Our starting design is a nanobody that sits with all three CDR loops against a patch of strand and helix on its target, a Clostridiales bacterium protein with a ribosomal eL8/eL30/eS12/Gadd45 domain.

Target: MLNEDKPYHLISLAYKGGNLVTGTELCRSAISKGKAKLVLLSGDCSDNTRKLFTDKCLHKGIPIRIFGTKSRLGRAVGKVDRAVAAVLDEGFSREILKLIDT

Starting nanobody: QVKLQESGGGLVQPGGSLRLSCASSVPISLFRTMGWYRQAPGKQRELVAGIRTLGITNYADSVKGRFTISRDDAKNTVFLQMNSLTTEDTAVYYCNAALGAGGNGVNYWGQGTQVTVSS

Co-folded model of the target and the binder:
Amino acid sequence: MLNEDKPYHLISLAYKGGNLVTGTELCRSAISKGKAKLVLLSGDCSDNTRKLFTDKCLHKGIPIRIFGTKSRLGRAVGKVDRAVAAVLDEGFSREILKLIDT
Amino acid sequence: QVKLQESGGGLVQPGGSLRLSCASSVPISLFRTMGWYRQAPGKQRELVAGIRTLGITNYADSVKGRFTISRDDAKNTVFLQMNSLTTEDTAVYYCNAALGAGGNGVNYWGQGTQVTVSS
Repeated sequence: MLNEDKPYHLISLAYKGGNLVTGTELCRSAISKGKAKLVLLSGDCSDNTRKLFTDKCLHKGIPIRIFGTKSRLGRAVGKVDRAVAAVLDEGFSREILKLIDT
Repeated sequence: QVKLQESGGGLVQPGGSLRLSCASSVPISLFRTMGWYRQAPGKQRELVAGIRTLGITNYADSVKGRFTISRDDAKNTVFLQMNSLTTEDTAVYYCNAALGAGGNGVNYWGQGTQVTVSS
């Protein structure tokens, strides 16, 4: 199993349970409303998307991680390419961070 | 904006010790990895030590057993304790903070602090 498959399995579960949103506008809203507990940014996202979410998250004190690809994140949530996801649940956030940061 | 400020460099005799500090303007818990790199004149910058949010550390082979990286999240600071220094440890030491694994992410760098090991 590839190192990145385990985080994407948890991302899929979080999305299925309503504990993760994806897409630029939903993620921006979740950050602004204080609902985002972790932001996940695909490594091949645009420079504008990277700067936007990095700046917002670091300003708000929200953990953000860059890993994987838009294609793989899209697949995890049953969509075409996805640049960004926001995890809304503390438990999922901790477990996903553990897998990414190991 | 993220700012990393190194301190603790200087001149030391072989066999001596130094402790480097890196203060971050934002909580260090926000980064996946913080670490120390060094660059000697004419050489490429190389990883010395890294530490992740969960406390997992890694070291370059040349410094294992002599250097210890640690973090204090309450002070937003990462440290490098350098013992048993040799002239080959002479370099500018840079603090780094990263949001992703490897070199493929957003990285922040400090300005560097000079460490000189000489008689």

Numbering is sequential along each chain, not by an antibody scheme. Every structure and every effect on binding here is computed, not measured.

In CDR1, Leu30 lies against target Leu58 and Gly61 to Pro63, while Arg32 forms a salt bridge with target Asp101. CDR2 meets the target's C-terminal end. In CDR3, Leu99 pairs backbone to backbone with target Ile66. Each mutant is built on the best design so far, the reference, and compared with it.

We begin with Arg32 to His, Arg52 to Gln, Leu54 to Ser and Gly100 to Ala. The arginines hydrogen-bond to the target's last three residues, Leu54 rests on target Lys98, and Gly100 grazes target Ile66. This mutant is a poorer predicted binder, with no reliable pose. Losing the salt bridge may matter, but four edits share the blame.

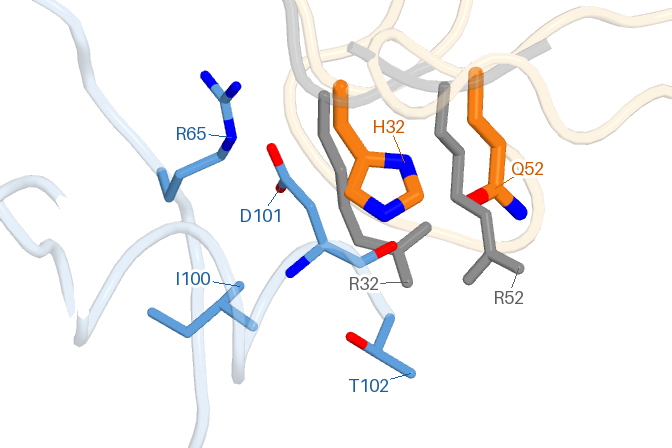
Arg32 to His and Arg52 to Gln near target Arg65, Ile100, Asp101 and Thr102, with old side chains gray, new ones orange and target residues blue. The close-ups each come from a single predicted structure, whose polar contacts are dashed; only those that persist from model to model count as bonds in the text.

Next is Asn104 to Gly, in CDR3, where the asparagine only brushes target Ile66. Predicted binding is about the same, so the reference stays. The glycine makes no lasting contact, suggesting there was little to lose.

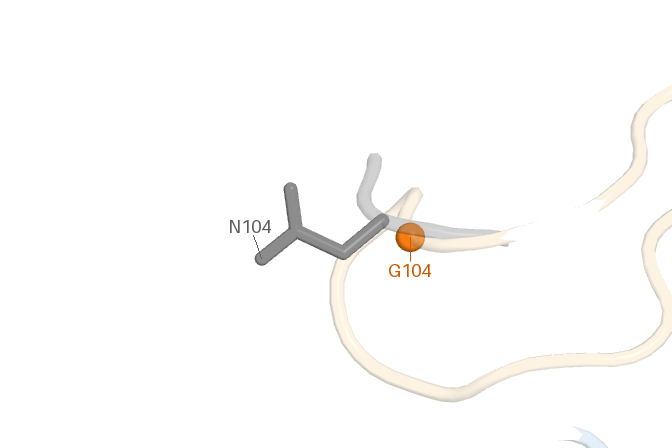
Asn104 to Gly, with no target residue close enough to draw.

Tyr108 to Ile replaces a CDR3 ring lying on target Leu58. We get a comparable predicted binder and keep the tyrosine. Isoleucine hardly reaches that leucine, but the binder's Phe31 now packs there, perhaps compensating.

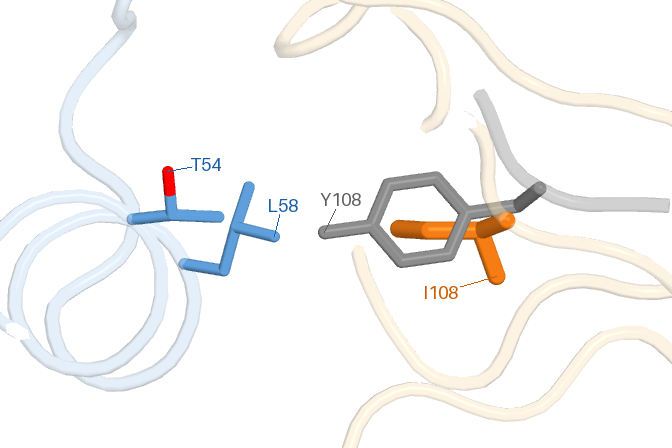
Tyr108 to Ile beside target Thr54 and Leu58.

Now take Thr53 to Arg, Leu99 to Phe, Val106 to Met and Tyr108 to Val. Thr53 skims target Arg65 and Asp101, while the other three cover target Arg50, Leu58, Ile64 and Ile66. The result is a far poorer predicted binder. No dependable pose emerges, so crowding by the larger side chains is only a guess.

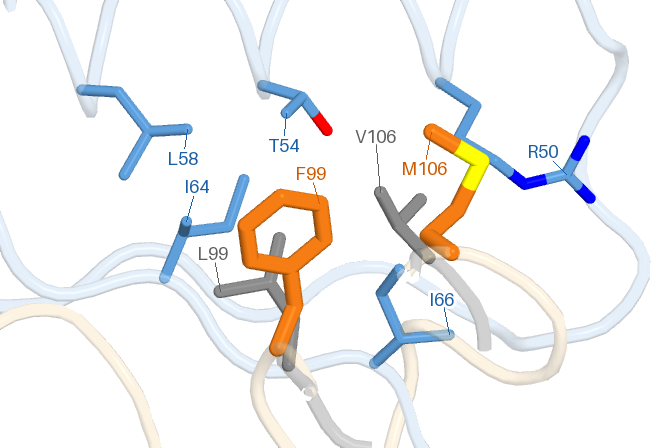
Leu99 to Phe and Val106 to Met, overlaid on the reference pose, near target Arg50, Thr54, Leu58, Ile64 and Ile66.

Arg52 to Ser, on its own, removes a CDR2 side chain that hydrogen-bonds to the backbone of target Asp101 and Thr102. It is a better predicted binder and becomes the reference. Serine scarcely touches the target, but Arg32 gains packing on target Ile100, and Leu54 on target Asp101. A small residue here probably lets its neighbors settle closer.

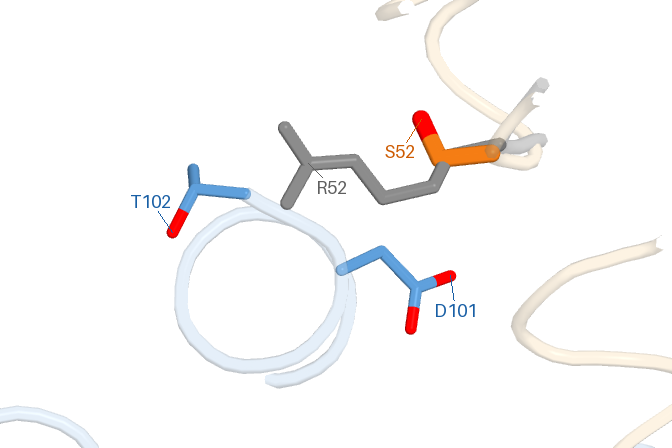
Arg52 to Ser beside target Asp101 and Thr102.

Then come Val26 to Phe, Leu30 to Gln and Tyr108 to Leu. Val26 has no regular contact, and the other two both touch target Leu58. This combination makes a poorer predicted binder. All three new residues reach that leucine, and Gln30 adds hydrogen bonds to the target backbone. Yet Arg32 leaves target Ile100, and Val106 leaves target Ile66. Those losses, or the cost of burying a polar amide, may outweigh the gains.

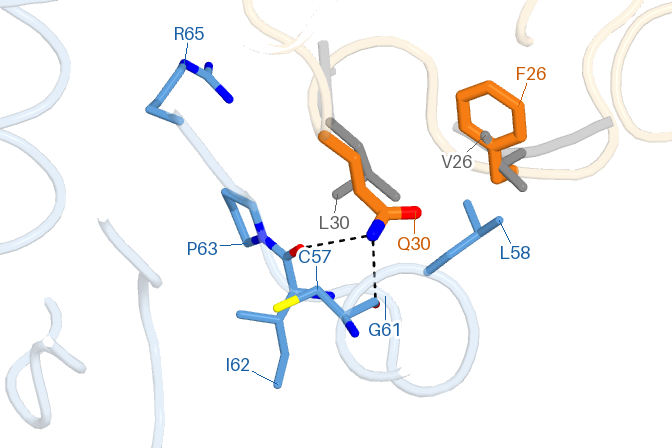
Leu30 to Gln and Val26 to Phe near target Cys57, Leu58, Gly61, Ile62, Pro63 and Arg65.

Consider Phe31 to Leu, Thr53 to Met and Gly100 to Leu. Phe31 bonds through its backbone to target Arg65, Thr53 now hydrogen-bonds to target Asp101, and Gly100 sits at the edge of target Ile66. Together they give a much poorer predicted binder, without a trustworthy pose. Methionine cannot replace the hydroxyl's bond, which is one possible cause.

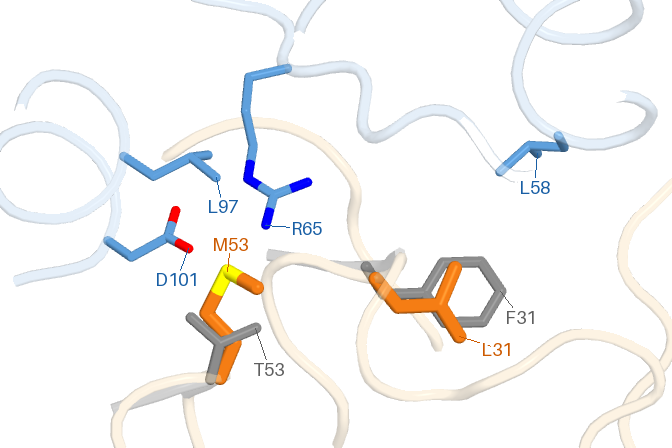
Thr53 to Met and Phe31 to Leu, overlaid on the reference pose, near target Leu58, Arg65, Leu97 and Asp101.

The next mutant carries Val26 to His, Leu30 to Phe, Ser52 to Tyr and Gly105 to Gln. Of the old residues, only Leu30 makes substantial contact, around target Leu58 and Pro63. Here we have a far poorer predicted binder. Phe30 keeps target Leu58 but loses the Gly61 to Pro63 loop. Tyr52 packs on target Asp101, while Thr53 and Leu54 lose their hold on it. Both rings may be too bulky for their sites.

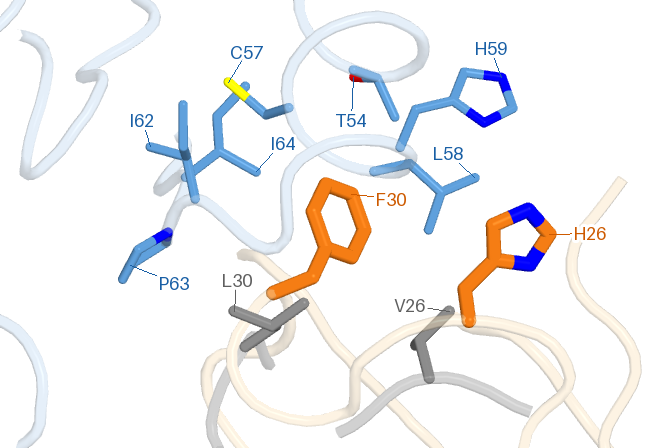
Leu30 to Phe and Val26 to His near target Thr54, Cys57, Leu58, His59 and Ile62 to Ile64.

Leu54 to Glu comes with Val106 to Ile. The leucine rests on target Asp101 and Thr102, and the valine on target Arg50 and Ile66. This pair is also a much poorer predicted binder. Ile106 keeps its contacts and adds target Thr54, but Glu54 disengages, and Arg32, Thr53 and Ile56 each lose a contact. Repulsion from the target's acidic end is a likely contributor.

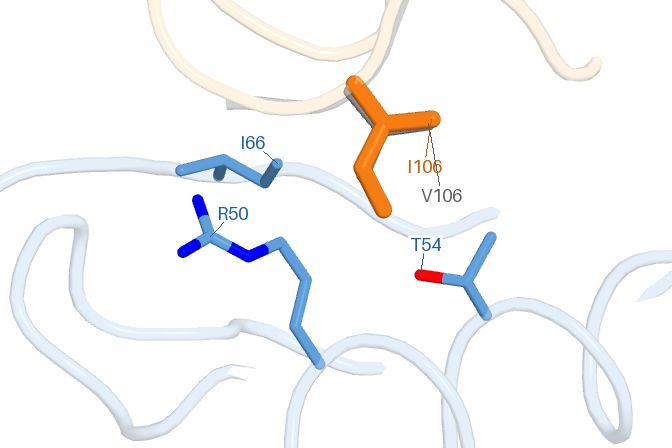
Val106 to Ile beside target Arg50, Thr54 and Ile66.

We turn to Leu54 to Arg, Leu99 to Met and Gly105 to Val. The leucines sit on the target's C-terminal end and on its Ile64 and Ile66, respectively, and Gly105 grazes that same Ile66. The mutant is a far poorer predicted binder. With no credible pose, we have no contacts to explain why.

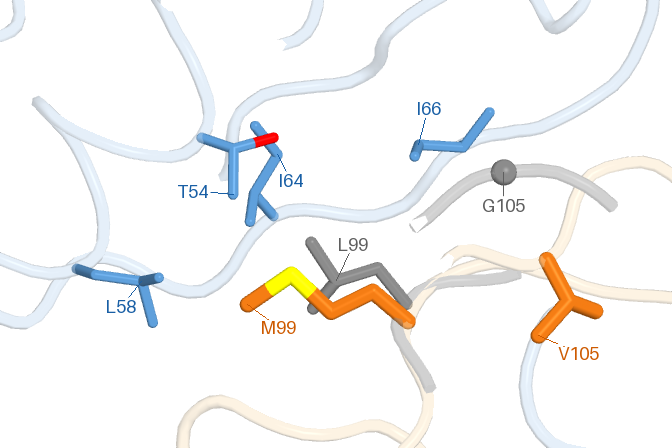
Leu99 to Met and Gly105 to Val near target Thr54, Leu58, Ile64 and Ile66.

Now we have Leu54 to Phe, Gly103 to Pro and Gly105 to Arg. Leu54 covers target Asp101 and Thr102, while the glycines touch little or nothing. Out comes a better predicted binder, our new reference. Phe54 spreads over target Leu97 and Lys98 as well, and Arg32 forms its salt bridge, though Leu99 stops packing on target Ile66. The ring's broader coverage is a plausible reason. Pro103 and Arg105 make no lasting contact, but could shape the loop.

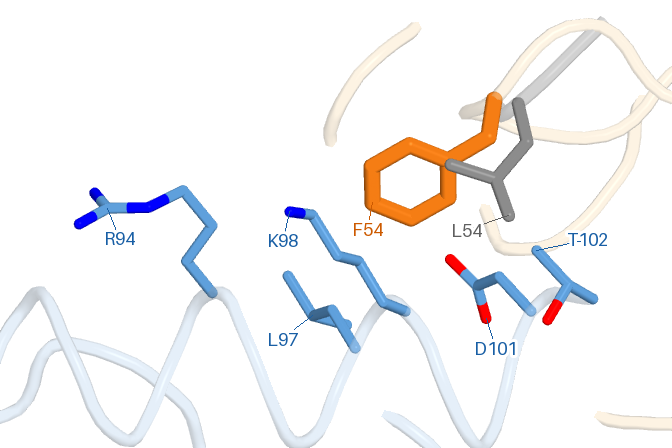
Leu54 to Phe among target Arg94, Leu97, Lys98, Asp101 and Thr102.

Asn104 to Thr alters a residue that now leans on target Gly43. This single edit yields a far poorer predicted binder. Threonine keeps that contact, and Leu99 regains target Ile66, so the contacts do not explain the drop. Its branched side chain might strain the loop.

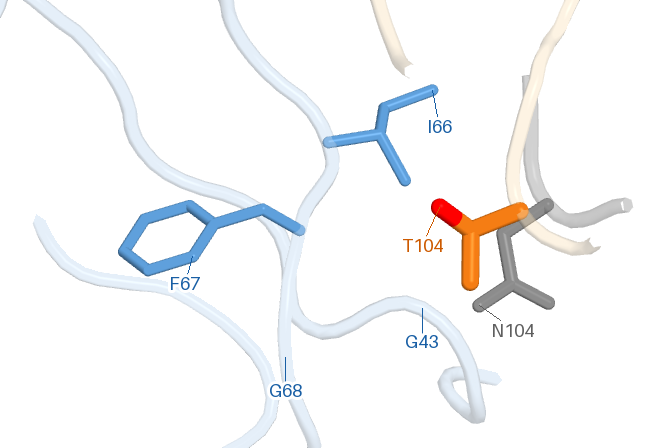
Asn104 to Thr near target Gly43, Ile66, Phe67 and Gly68.

Next we combine Ser29 to Phe, Thr53 to Asn, Phe54 to Leu and Asn104 to Gly. Ser29 brushes target Arg65, Thr53 bonds to target Arg65 and Asp101, Phe54 covers the terminal helix, and Asn104 touches target Gly43. A better predicted binder results and takes over as the reference. Asn53 both bonds to and packs on target Asp101, and the Gly104 backbone bonds to target Arg50. These gains may offset Leu54's smaller footprint and the loss of Arg32's salt bridge. Phe29 hardly touches the target.

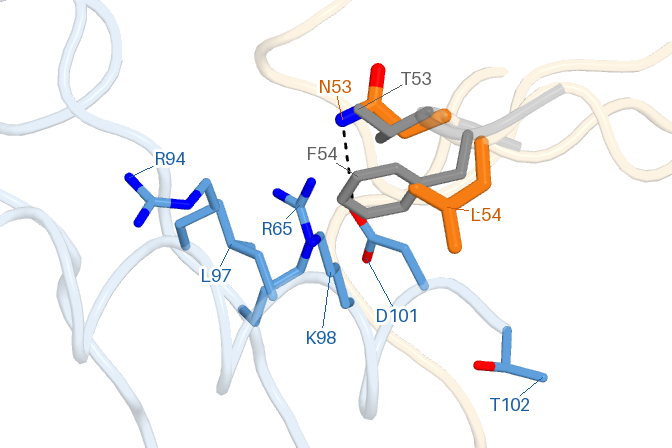
Phe54 to Leu and Thr53 to Asn near target Arg65, Arg94, Leu97, Lys98, Asp101 and Thr102.

Leu54 to Phe returns, paired with Ala101 to Val. The leucine packs on target Lys98 and Asp101, and the alanine skims target Ile66. This is a better predicted binder, and both edits carry forward. The ring recovers target Leu97 and Thr102, while Val101 adds a backbone hydrogen bond with target Ile66, fitting valine's preference for extended conformations. Either edit could be responsible.

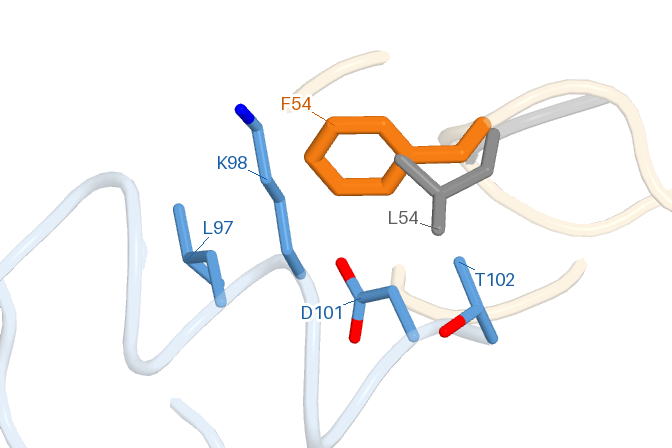
Leu54 to Phe against target Leu97, Lys98, Asp101 and Thr102.

Then we try Leu30 to Arg, Phe54 to Met, Leu99 to Ile and Gly104 to Asn. The first three pack on the target's Leu58 region, terminal helix and strand, respectively, and Gly104 bonds to target Arg50. They leave us a much poorer predicted binder with no reliable pose. Disturbing several anchors together may be too much.

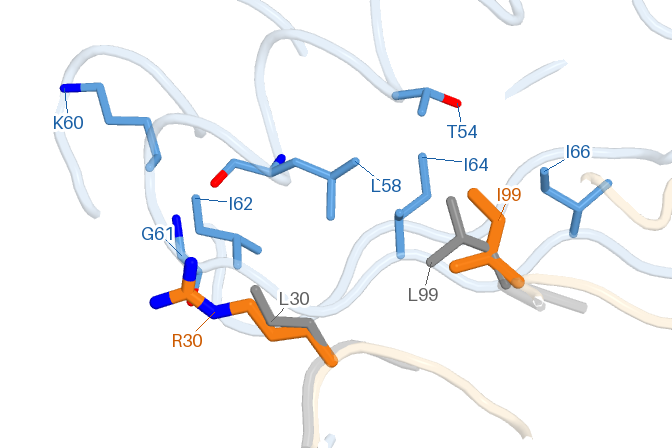
Leu30 to Arg and Leu99 to Ile, overlaid on the reference pose, near target Thr54, Leu58, Lys60 to Ile62, Ile64 and Ile66.

Take Phe31 to Leu, Gly104 to Thr and Arg105 to Asn. The first two bond through their backbones to target Arg65 and Arg50, respectively, and Arg105 grazes target Ile66. This one is a poorer predicted binder. Thr104 adds contacts with target Gly43, but Leu31 loses its bond, as does Val101, and Leu99 trades target Leu58 for Ile66. The lost backbone bonds may account for it.

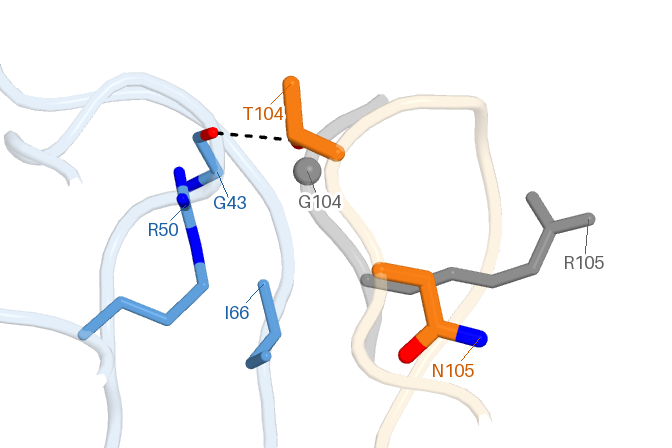
Gly104 to Thr and Arg105 to Asn near target Gly43, Arg50 and Ile66.

The best design is therefore the reference that gained Val101. It is a far better predicted binder than the start, with a confidently modelled interface. It carries Phe29, Ser52, Asn53, Phe54, Val101, Pro103, Gly104 and Arg105.

Final nanobody: QVKLQESGGGLVQPGGSLRLSCASSVPIFLFRTMGWYRQAPGKQRELVAGISNFGITNYADSVKGRFTISRDDAKNTVFLQMNSLTTEDTAVYYCNAALGVGPGRVNYWGQGTQVTVSS

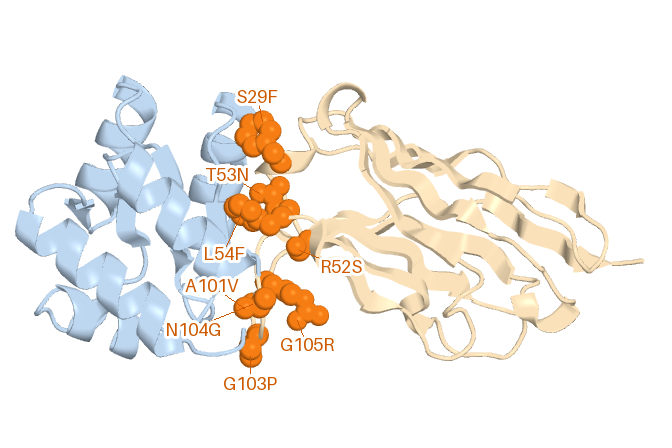
The final complex, with the target pale blue, the binder pale orange and side chains that differ from the start as orange spheres.

So what does this target want? The predictions favor leucines at binder positions 30 and 99, over the hydrophobic surface around target Leu58, flanked by Val106 and Tyr108. Every mutant replacing either leucine fares worse, though always alongside other edits. They also favor backbone hydrogen bonds, from Leu30 and Phe31 to target Arg65, from Leu99 and Val101 to target Ile66, and from Gly104 to target Arg50.

At the target's C-terminal end, the favored arrangement is Arg32, a small residue at binder position 52, a hydrogen-bonding one at 53 and a hydrophobic one at 54, with phenylalanine covering the most surface. The predictions argue against threonine at 104 and, less directly, against bulk at 52 and charge at 54.